Biochemist: The target is a DUF4258 domain-containing protein from Thermoproteaceae. Where does our antibody Fv sit on it?

Structural biologist: On a mostly helical surface near the N-terminus, mixing hydrophobic and charged side chains. The structures and outcomes we discuss are computed, so they are plausible but untested.

Biochemist: The target sequence is: MCELTFHAEQRLRLRIYELKSSGVCIDDFEQEIIKAIEHACNGEYVNARNNQRILCMPINKCSNVMVIIIYTPIKYNGKKIKIITVIPTTKDKTIKRYCNYYKS

The starting Fv is: VH: QVQLQQPGAELVKPGASVKMSCKASGYTFTKYYITWVKQRPGQGLEWIGDIYPEDGDTNYNEKFKSKATLTVDTSSSTAYMQLRSLTSEDSAVYYCARIAIGFFRPGDHFAYWGQGTSVTVSS VL: DIVLTQSPVSLAVSLGQRATISCRASESLYLMFFDDLYWYQQKPGQAPKLLIYRASKLASGIPARFSGSGSRTDFTLTIHPVEADDVATYYCQQGIGLPWTFGGGTKLEIK

In silico complex, binder last:
Amino acid sequence: MCELTFHAEQRLRLRIYELKSSGVCIDDFEQEIIKAIEHACNGEYVNARNNQRILCMPINKCSNVMVIIIYTPIKYNGKKIKIITVIPTTKDKTIKRYCNYYKS
Amino acid sequence: QVQLQQPGAELVKPGASVKMSCKASGYTFTKYYITWVKQRPGQGLEWIGDIYPEDGDTNYNEKFKSKATLTVDTSSSTAYMQLRSLTSEDSAVYYCARIAIGFFRPGDHFAYWGQGTSVTVSS
Amino acid sequence: DIVLTQSPVSLAVSLGQRATISCRASESLYLMFFDDLYWYQQKPGQAPKLLIYRASKLASGIPARFSGSGSRTDFTLTIHPVEADDVATYYCQQGIGLPWTFGGGTKLEIK
């Protein structure tokens, strides 16, 4: 799995806790979020802005959560992708902002 | 090594404000949260909030939202906390700390504390 | 806010014996891979020092006579054998949700 900063890791954990606290089901989040991060580490994306790539992957096991991953591709074959942030969210405005690249 | 330097003491009057510093050295200042903690004499520890120096993003304990303002000056690697409208309940030691415990990297953890600034509010 | 209740408030333990300090959380501290429970030692006039992270992991440079156990809502700090240098106040802290909160502290003395 490619590199996350302490900032990205700490914010992800806090965001998951906030979802749980607001009543969002977080069952199986561990494996689904790790899977989404691995897809980003392989260079997958659905949008791009300001030298950053954006991957959006839904988690639909027990709640309607979108995992938004913002990362920077590193030079030469993308071997060292740097994860900037991981945003699990249910907010439609946030999802539309990041995940609807080709429609805007 | 990693150091967080704080002034030792501040004597202030009720109703005034105080701004205390936390000067960081020995690491990349912009890449780690700075956390602030209050400890009243003979009492436990209270989390005030934190700030991420790279973008200035803050989190506040609701209890301190109207009392404390956290800022940074990245050019001097210094974090600041301002306390306003001081009362005797604000007399305490205030610590800054760099606390980072990895989520996916269980062997990566750090806890570096300043020595604290003792604030005394007296008439 | 997550409440951490420490017990006892104070204890006196003979040198070489076992000290046991409890921390109970008002909700589970487990999220994803670990419990977000930390133990600190604080001596008078000093900043807190991290002893245990993630409920059971020993911090760098901390002697093996300190150990942490428990999960979810019930956690224990154990000091065995107790030495004179262990006279201090001990705090648990949760890091799972903001605001971060601390237990009320447990003061350890030598009998």
């Amino acid at each position: 799995m490619c590199e996350l900063t302490f900032h990205a890791e700490q914010r992800l954990r806090l965001r998951i806790y906030e979802l749980k606290s607001s009543g969002v089901c977080i069952d199986d989040f561990e494996q689904e979020i790790i899977k989404a991060i691995e897809h980003a580490c392989n260079g997958e994306y659905v949008n791009a802005r300001n030298n950053q790539r954006i991957l959006c992957m839904p988690i639909n096991k027990c709640s309607n959560v979108m995992v938004i991953i913002i990362y920077t591709p590193i030079k030469y074959n993308g071997k060292k992708i740097k994860i900037i942030t991981v945003i699990p969210t249910t907010k439609d405005k946030t999802i539309k902002r990041y995940c609807n690249y080709y429609k805007s | 090594q990693v150091q967080l330097q704080q002034p030792g003491a501040e004597l202030v009057k009720p109703g005034a404000s105080v701004k205390m510093s936390c000067k960081a050295s020995g690491y990349t200042f912009t890449k780690y949260y700075i956390t602030w903690v209050k400890q009243r004499p003979g009492q436990g520890l209270e989390w005030i909030g934190d700030i991420y120096p790279e973008d200035g993003d803050t989190n506040y304990n609701e209890k301190f939202k109207s009392k404390a303002t956290l800022t940074v000056d990245t050019s001097s690697s210094t974090a600041y906390m301002q306390l306003r409208s001081l009362t005797s309940e604000d007399s305490a030691v205030y610590y800054c700390a760099r606390i980072a415990i990895g989520f996916f990297r269980p062997g990566d953890h750090f806890a570096y504390w300043g020595q604290g600034t003792s604030v005394t509010v007296s008439s | 806010d997550i409440v951490l209740t420490q017990s006892p408030v104070s204890l006196a333990v003979s040198l070489g014996q076992r000290a046991t300090i409890s921390c109970r959380a008002s909700e589970s501290l487990y999220l994803m891979f670990f419990d977000d429970l930390y133990w600190y030692q604080q001596k008078p006039g000093q900043a807190p020092k991290l002893l245990i992270y993630r409920a059971s992991k020993l911090a760098s440079g901390i002697p093996a006579r300190f150990s942490g156990s428990g999960s979810r809502t019930d956690f224990t700090l154990t000091i065995h054998p107790v030495e004179a240098d262990d006279v201090a106040t001990y705090y648990c802290q949760q890091g799972i949700g903001l605001p971060w909160t601390f237990g009320g502290g447990t003061k350890l003395e030598i009998k």

Numbering runs sequentially along each chain, and residues without a heavy-chain or light-chain label are the target's. What does the first trial, light-chain W100Y in CDR-L3, do?

Structural biologist: It ranks better and becomes the working design. Tryptophan only grazes target Q10, whereas tyrosine hydrogen-bonds to it and rests against L14. Its hydroxyl and ring seem to suit these polar and hydrophobic neighbours, although light-chain M32 loses a backbone hydrogen bond to E30.

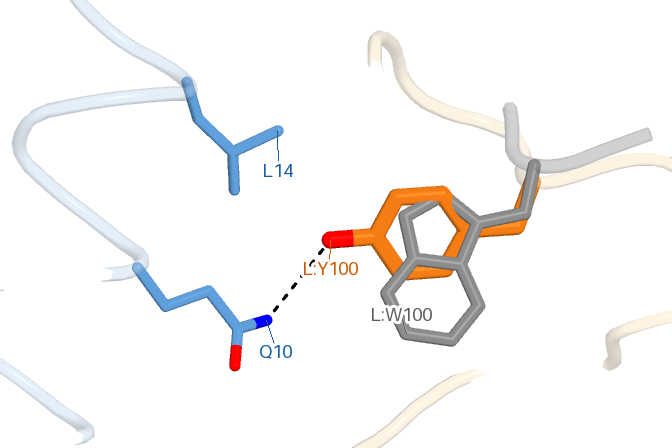
Light-chain W100Y near Q10 and L14, with the old side chain gray, the new one orange and target residues blue. These views use one predicted model apiece and draw its polar contacts as dashes; some don't hold up in repeat predictions, and the text doesn't count them.

Biochemist: What about light-chain I96G, in the same loop?

Structural biologist: It ranks far worse and is dropped. Isoleucine lies against target Y17; with glycine, the Fv cannot be placed reliably. Removing the side chain probably sacrifices that contact and loosens the loop.

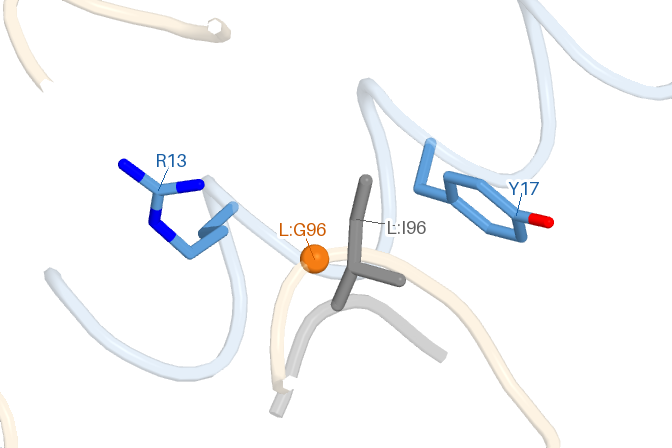
Light-chain I96G near target R13 and Y17.

Biochemist: And heavy-chain Y32F and Y33D with light-chain L31K?

Structural biologist: The set underperforms badly in silico and is discarded. Originally, heavy-chain Y32 meets F6, heavy-chain Y33 meets H7 and Q10, and light-chain L31 nestles among R13, I16 and Y17. Lysine may be unwelcome beside R13, but the new pose is too uncertain to blame one edit.

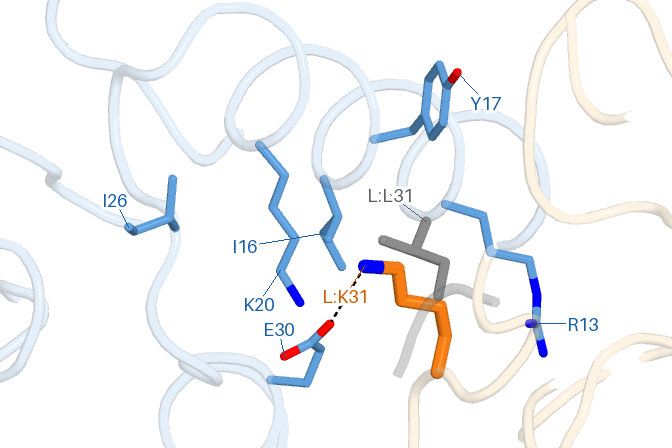
Light-chain L31K near target R13, I16, Y17, K20 and E30.

Biochemist: How do heavy-chain K31E and Y33D fare with light-chain I96V?

Structural biologist: They outperform the working design in silico, and all carry forward. Aspartate keeps the hydrogen bond to H7 while giving up the Q10 contact, and valine still reaches Y17. Neither lysine nor glutamate at heavy-chain 31 steadily touches the target. These contacts don't explain the gain, and no edit can claim it alone.

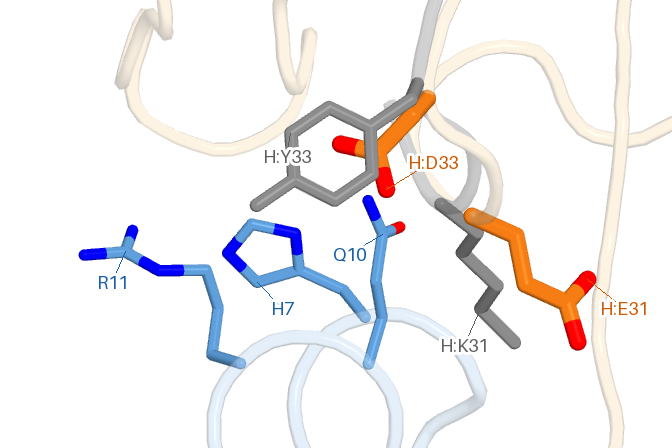
Heavy-chain Y33D and K31E near target H7, Q10 and R11.

Biochemist: Take heavy-chain D108E with light-chain M32P and D36Y.

Structural biologist: Together they are predicted to be neutral and aren't kept. Glutamate retains the F6 contact, and proline those with I16 and E30. Tyrosine replaces a salt bridge to R13 with packing, while R13's backbone partner switches from light-chain L31 to light-chain G95. The changes may offset each other.

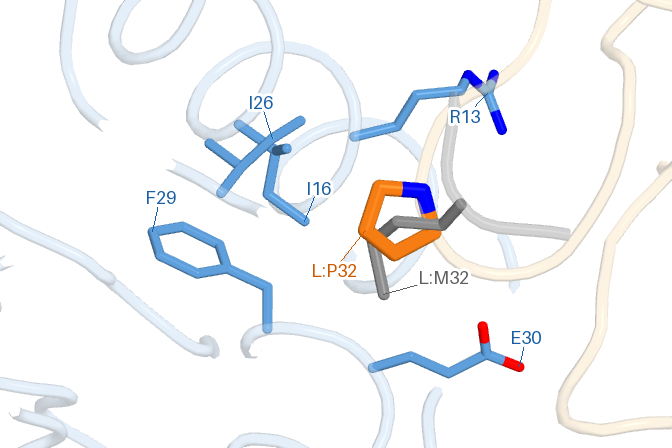
Light-chain M32P near target R13, I16, F29 and E30.

Biochemist: What of heavy-chain D33V and D50L with light-chain L31F?

Structural biologist: They rank far worse, yield no dependable pose and are rejected. Valine cannot reproduce aspartate's hydrogen bond to H7, leucine removes a polar group near Q10, and phenylalanine may crowd R13, I16 and Y17. Any of these could be responsible.

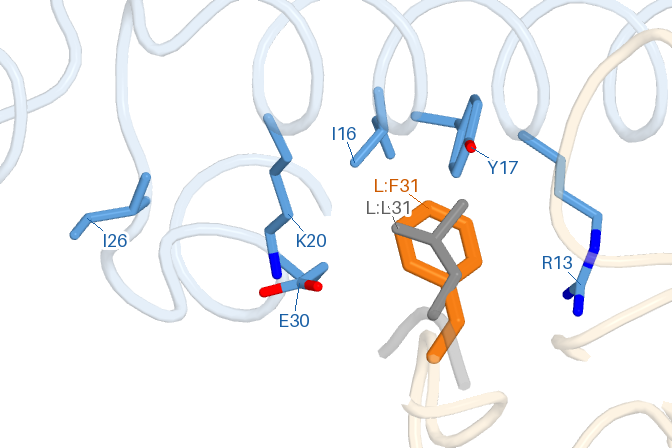
Light-chain L31F near target R13, I16 and Y17.

Biochemist: And heavy-chain H109Q, in CDR-H3?

Structural biologist: It is predicted to be beneficial and joins the working design. Histidine has no lasting contact, whereas glutamine, perhaps through its flexibility, reaches F6. CDR-L1 also adjusts: light-chain M32 gains F29, and light-chain F33 gains a backbone hydrogen bond to E30. Hydrogen bonds to L4 and R13 are lost elsewhere, so the benefit may not be purely local.

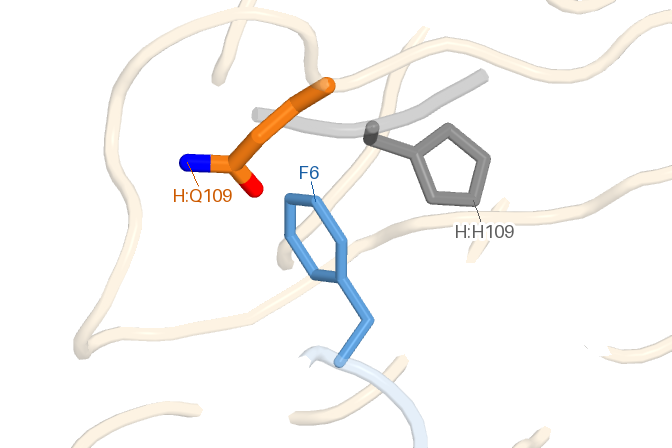
Heavy-chain H109Q near target F6.

Biochemist: What happens with light-chain M32K, F33V and V96G?

Structural biologist: They are predicted to be strongly deleterious and are left out. The methionine covers I16, F29, E30 and I33, the phenylalanine E30 and I34, and the valine Y17. No trustworthy pose remains. Glycine's earlier result at light-chain 96 suggests it could suffice to explain this.

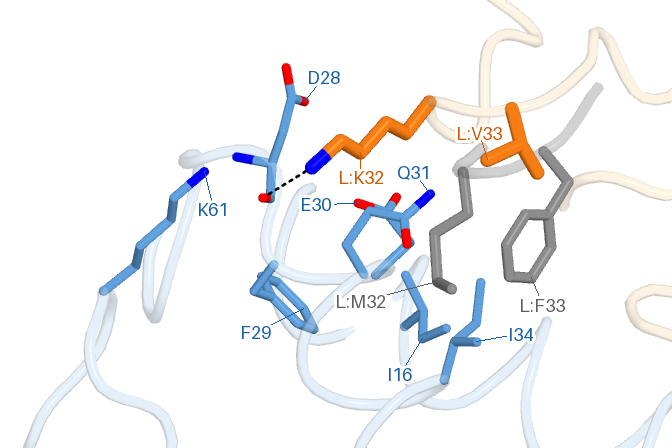
Light-chain M32K and F33V near target I16, F29, E30 and I34.

Biochemist: How about heavy-chain F103W and R105K with light-chain F34M?

Structural biologist: The combination ranks worse and isn't adopted. Tryptophan keeps the backbone hydrogen bond to E9 and adds contact with R13. Lysine preserves the E3 salt bridge and F6 contact, adding a bond to L4's backbone. Methionine, however, lets go of R13, and contacts with F6, F29 and E30 disappear elsewhere. Those losses may outweigh the gains.

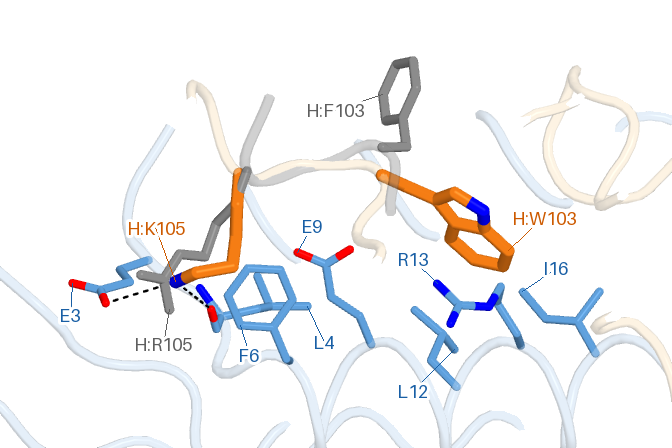
Heavy-chain R105K and F103W near target E3, L4, F6, E9 and R13.

Biochemist: What does heavy-chain N59D do in CDR-H2?

Structural biologist: It ranks about the same, so asparagine, which merely brushes R11 and L14, stays. Aspartate forms a salt bridge with R11, but heavy-chain D57 loses its own, so the arginine apparently just changes partners.

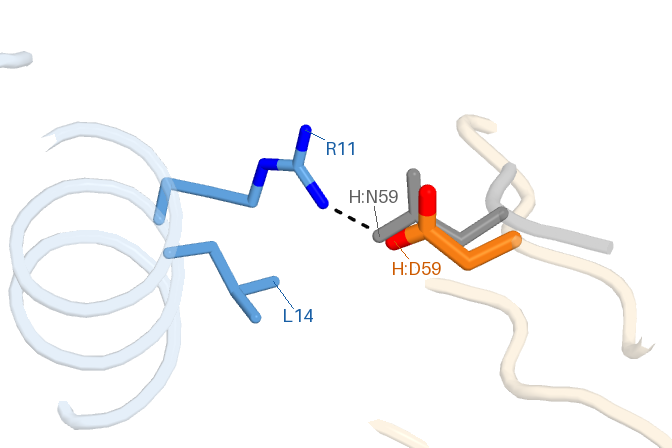
Heavy-chain N59D near target R11 and L14.

Biochemist: And light-chain F34P, in CDR-L1?

Structural biologist: It underperforms in silico and is set aside. The ring's contact with R13 gives way to a backbone hydrogen bond, while light-chain Y30 and F33 lose their bonds to E30. Proline may reshape the loop unfavorably.

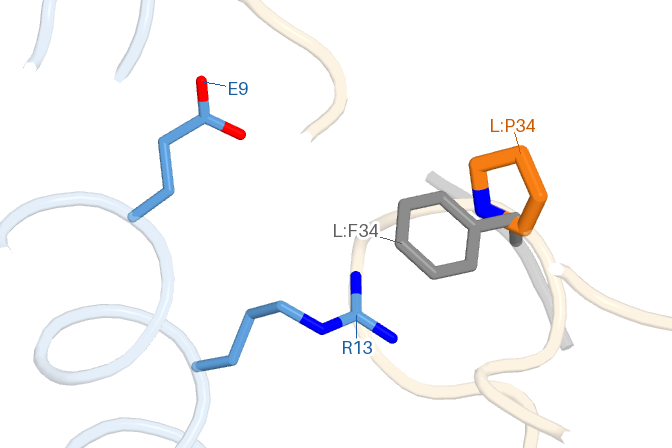
Light-chain F34P near target E9 and R13.

Biochemist: What about heavy-chain N59Y?

Structural biologist: It is predicted to be neutral and isn't retained. Tyrosine hydrogen-bonds to R11 and lies against both R11 and L14, which asparagine scarcely reaches. Why that earns nothing is unclear.

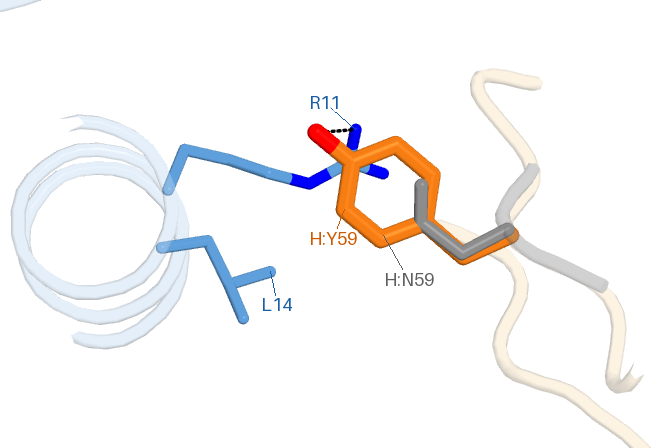
Heavy-chain N59Y near target R11 and L14.

Biochemist: And nearby, heavy-chain D57E?

Structural biologist: It ranks level with the working design, which stands. The longer acid keeps the R11 salt bridge and adds a hydrogen bond to H7, with no evident benefit.

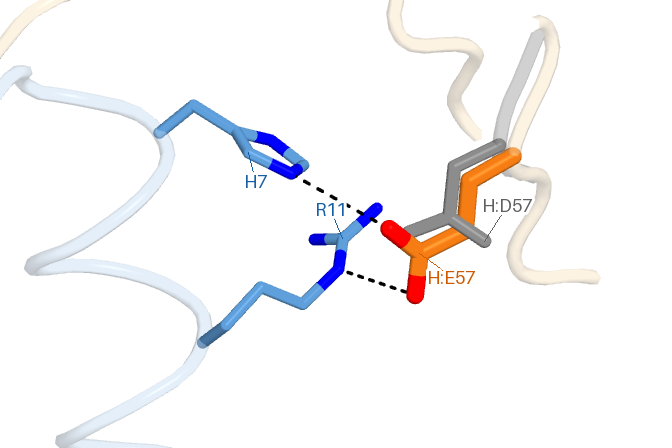
Heavy-chain D57E near target H7 and R11.

Biochemist: How does light-chain M32N fare?

Structural biologist: It is predicted to be deleterious, so methionine stays. Asparagine makes a backbone hydrogen bond to E30 but abandons I16, F29 and I33, and its neighbours lose their bonds to E30. A short polar side chain probably covers this hydrophobic patch poorly.

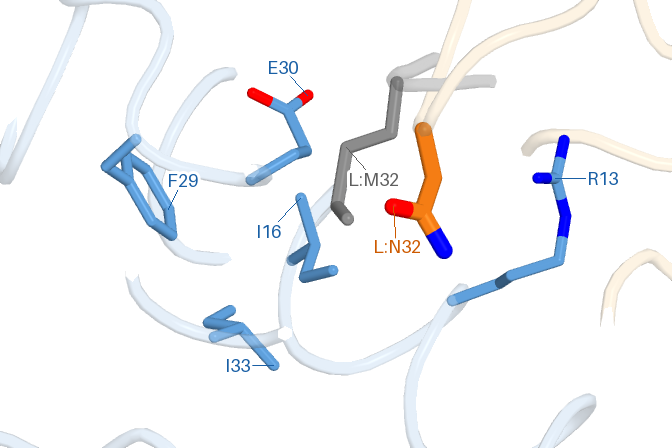
Light-chain M32N near target I16, F29, E30 and I33.

Biochemist: What of heavy-chain F103L, F104S and R105K?

Structural biologist: They rank worse and are discarded. Leucine trades a backbone bond to E9 for contact with F6 and E9, and lysine loses E3 and F6. Serine hydrogen-bonds to E9 but vacates the hydrophobic cluster of M1, L4, I34 and I37. That looks the likeliest cost, though it isn't isolated.

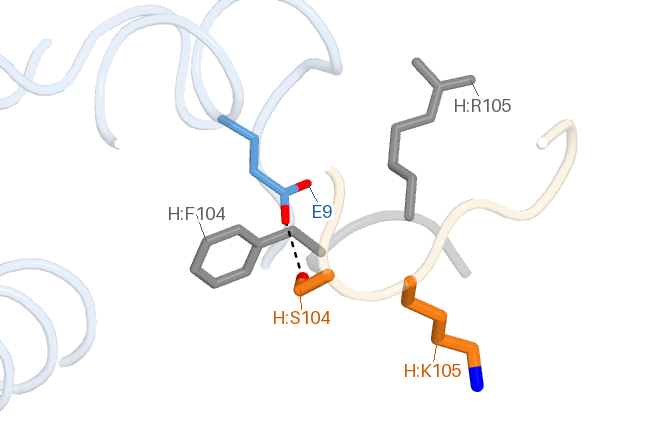
Heavy-chain F104S and R105K near target E9, with the old binder superimposed on the new pose.

Biochemist: And light-chain Y100L?

Structural biologist: It underperforms in silico, so tyrosine remains. Leucine holds neither Q10 nor L14, and heavy-chain D50 also loses its hydrogen bond to Q10. Given tryptophan's result, this position seems to need both reach and a well-placed hydroxyl.

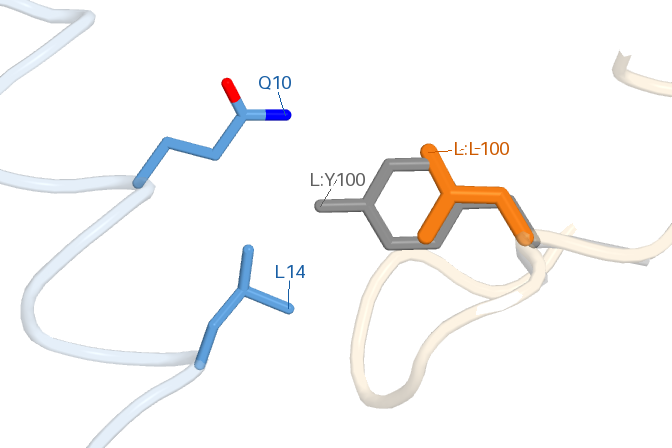
Light-chain Y100L near target Q10 and L14.

Biochemist: What does heavy-chain D57W do?

Structural biologist: It is predicted to be neutral and isn't taken up. Tryptophan lies against H7 and R11 in place of the salt bridge, so a negative charge seems optional here.

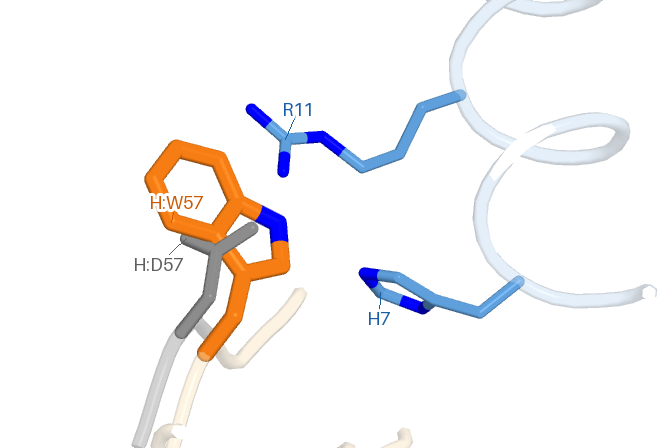
Heavy-chain D57W near target H7 and R11.

Biochemist: And heavy-chain R105G?

Structural biologist: It ranks about the same, leaving the working design unchanged. Arginine's E3 salt bridge and F6 contact vanish, but glycine's backbone bonds to E9 and heavy-chain P106 meets F6, which plausibly compensates.

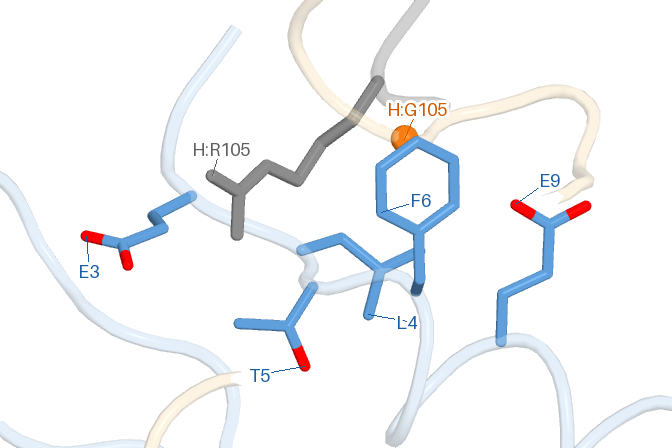
Heavy-chain R105G near target E3, F6 and E9.

Biochemist: Which design is best overall?

Structural biologist: The one carrying heavy-chain K31E, Y33D and H109Q with light-chain I96V and W100Y. It ranks far better than the start, with moderate confidence in its predicted interface.

Its sequence is: VH: QVQLQQPGAELVKPGASVKMSCKASGYTFTEYDITWVKQRPGQGLEWIGDIYPEDGDTNYNEKFKSKATLTVDTSSSTAYMQLRSLTSEDSAVYYCARIAIGFFRPGDQFAYWGQGTSVTVSS VL: DIVLTQSPVSLAVSLGQRATISCRASESLYLMFFDDLYWYQQKPGQAPKLLIYRASKLASGIPARFSGSGSRTDFTLTIHPVEADDVATYYCQQGVGLPYTFGGGTKLEIK

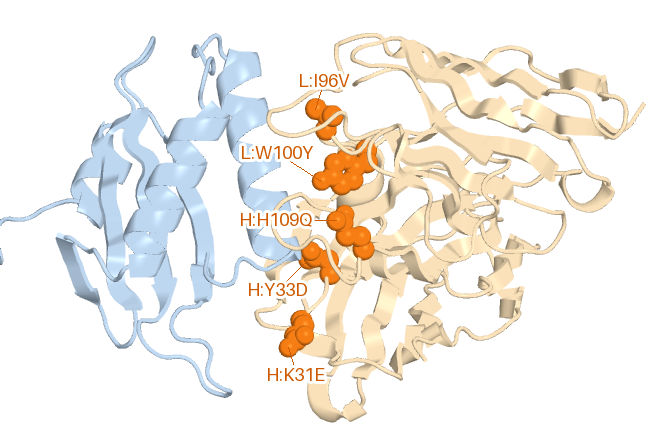
The final complex, with the target pale blue, the binder pale orange and side chains differing from the start as orange spheres.

Biochemist: So what does this target want from a binder?

Structural biologist: The predictions favor tyrosine at light-chain 100 for Q10 and L14, glutamine at heavy-chain 109 for F6, and a branched hydrophobic residue at light-chain 96 for Y17. They also favor a nonpolar light-chain 32 over I16, F29 and I33, and phenylalanine at light-chain 34 against R13. Less certainly, because these change only in combinations, they support keeping heavy-chain F104 in its hydrophobic cluster, light-chain L31 between R13 and Y17, and a hydrogen-bonding partner for H7 at heavy-chain 33.

Heavy-chain 57, 59 and 105 appear tolerant, and extra contacts around R11 bring no predicted gain. The edits to avoid are glycine at light-chain 96, leucine at light-chain 100, proline at light-chain 34, and those that trade hydrophobic coverage for short polar side chains.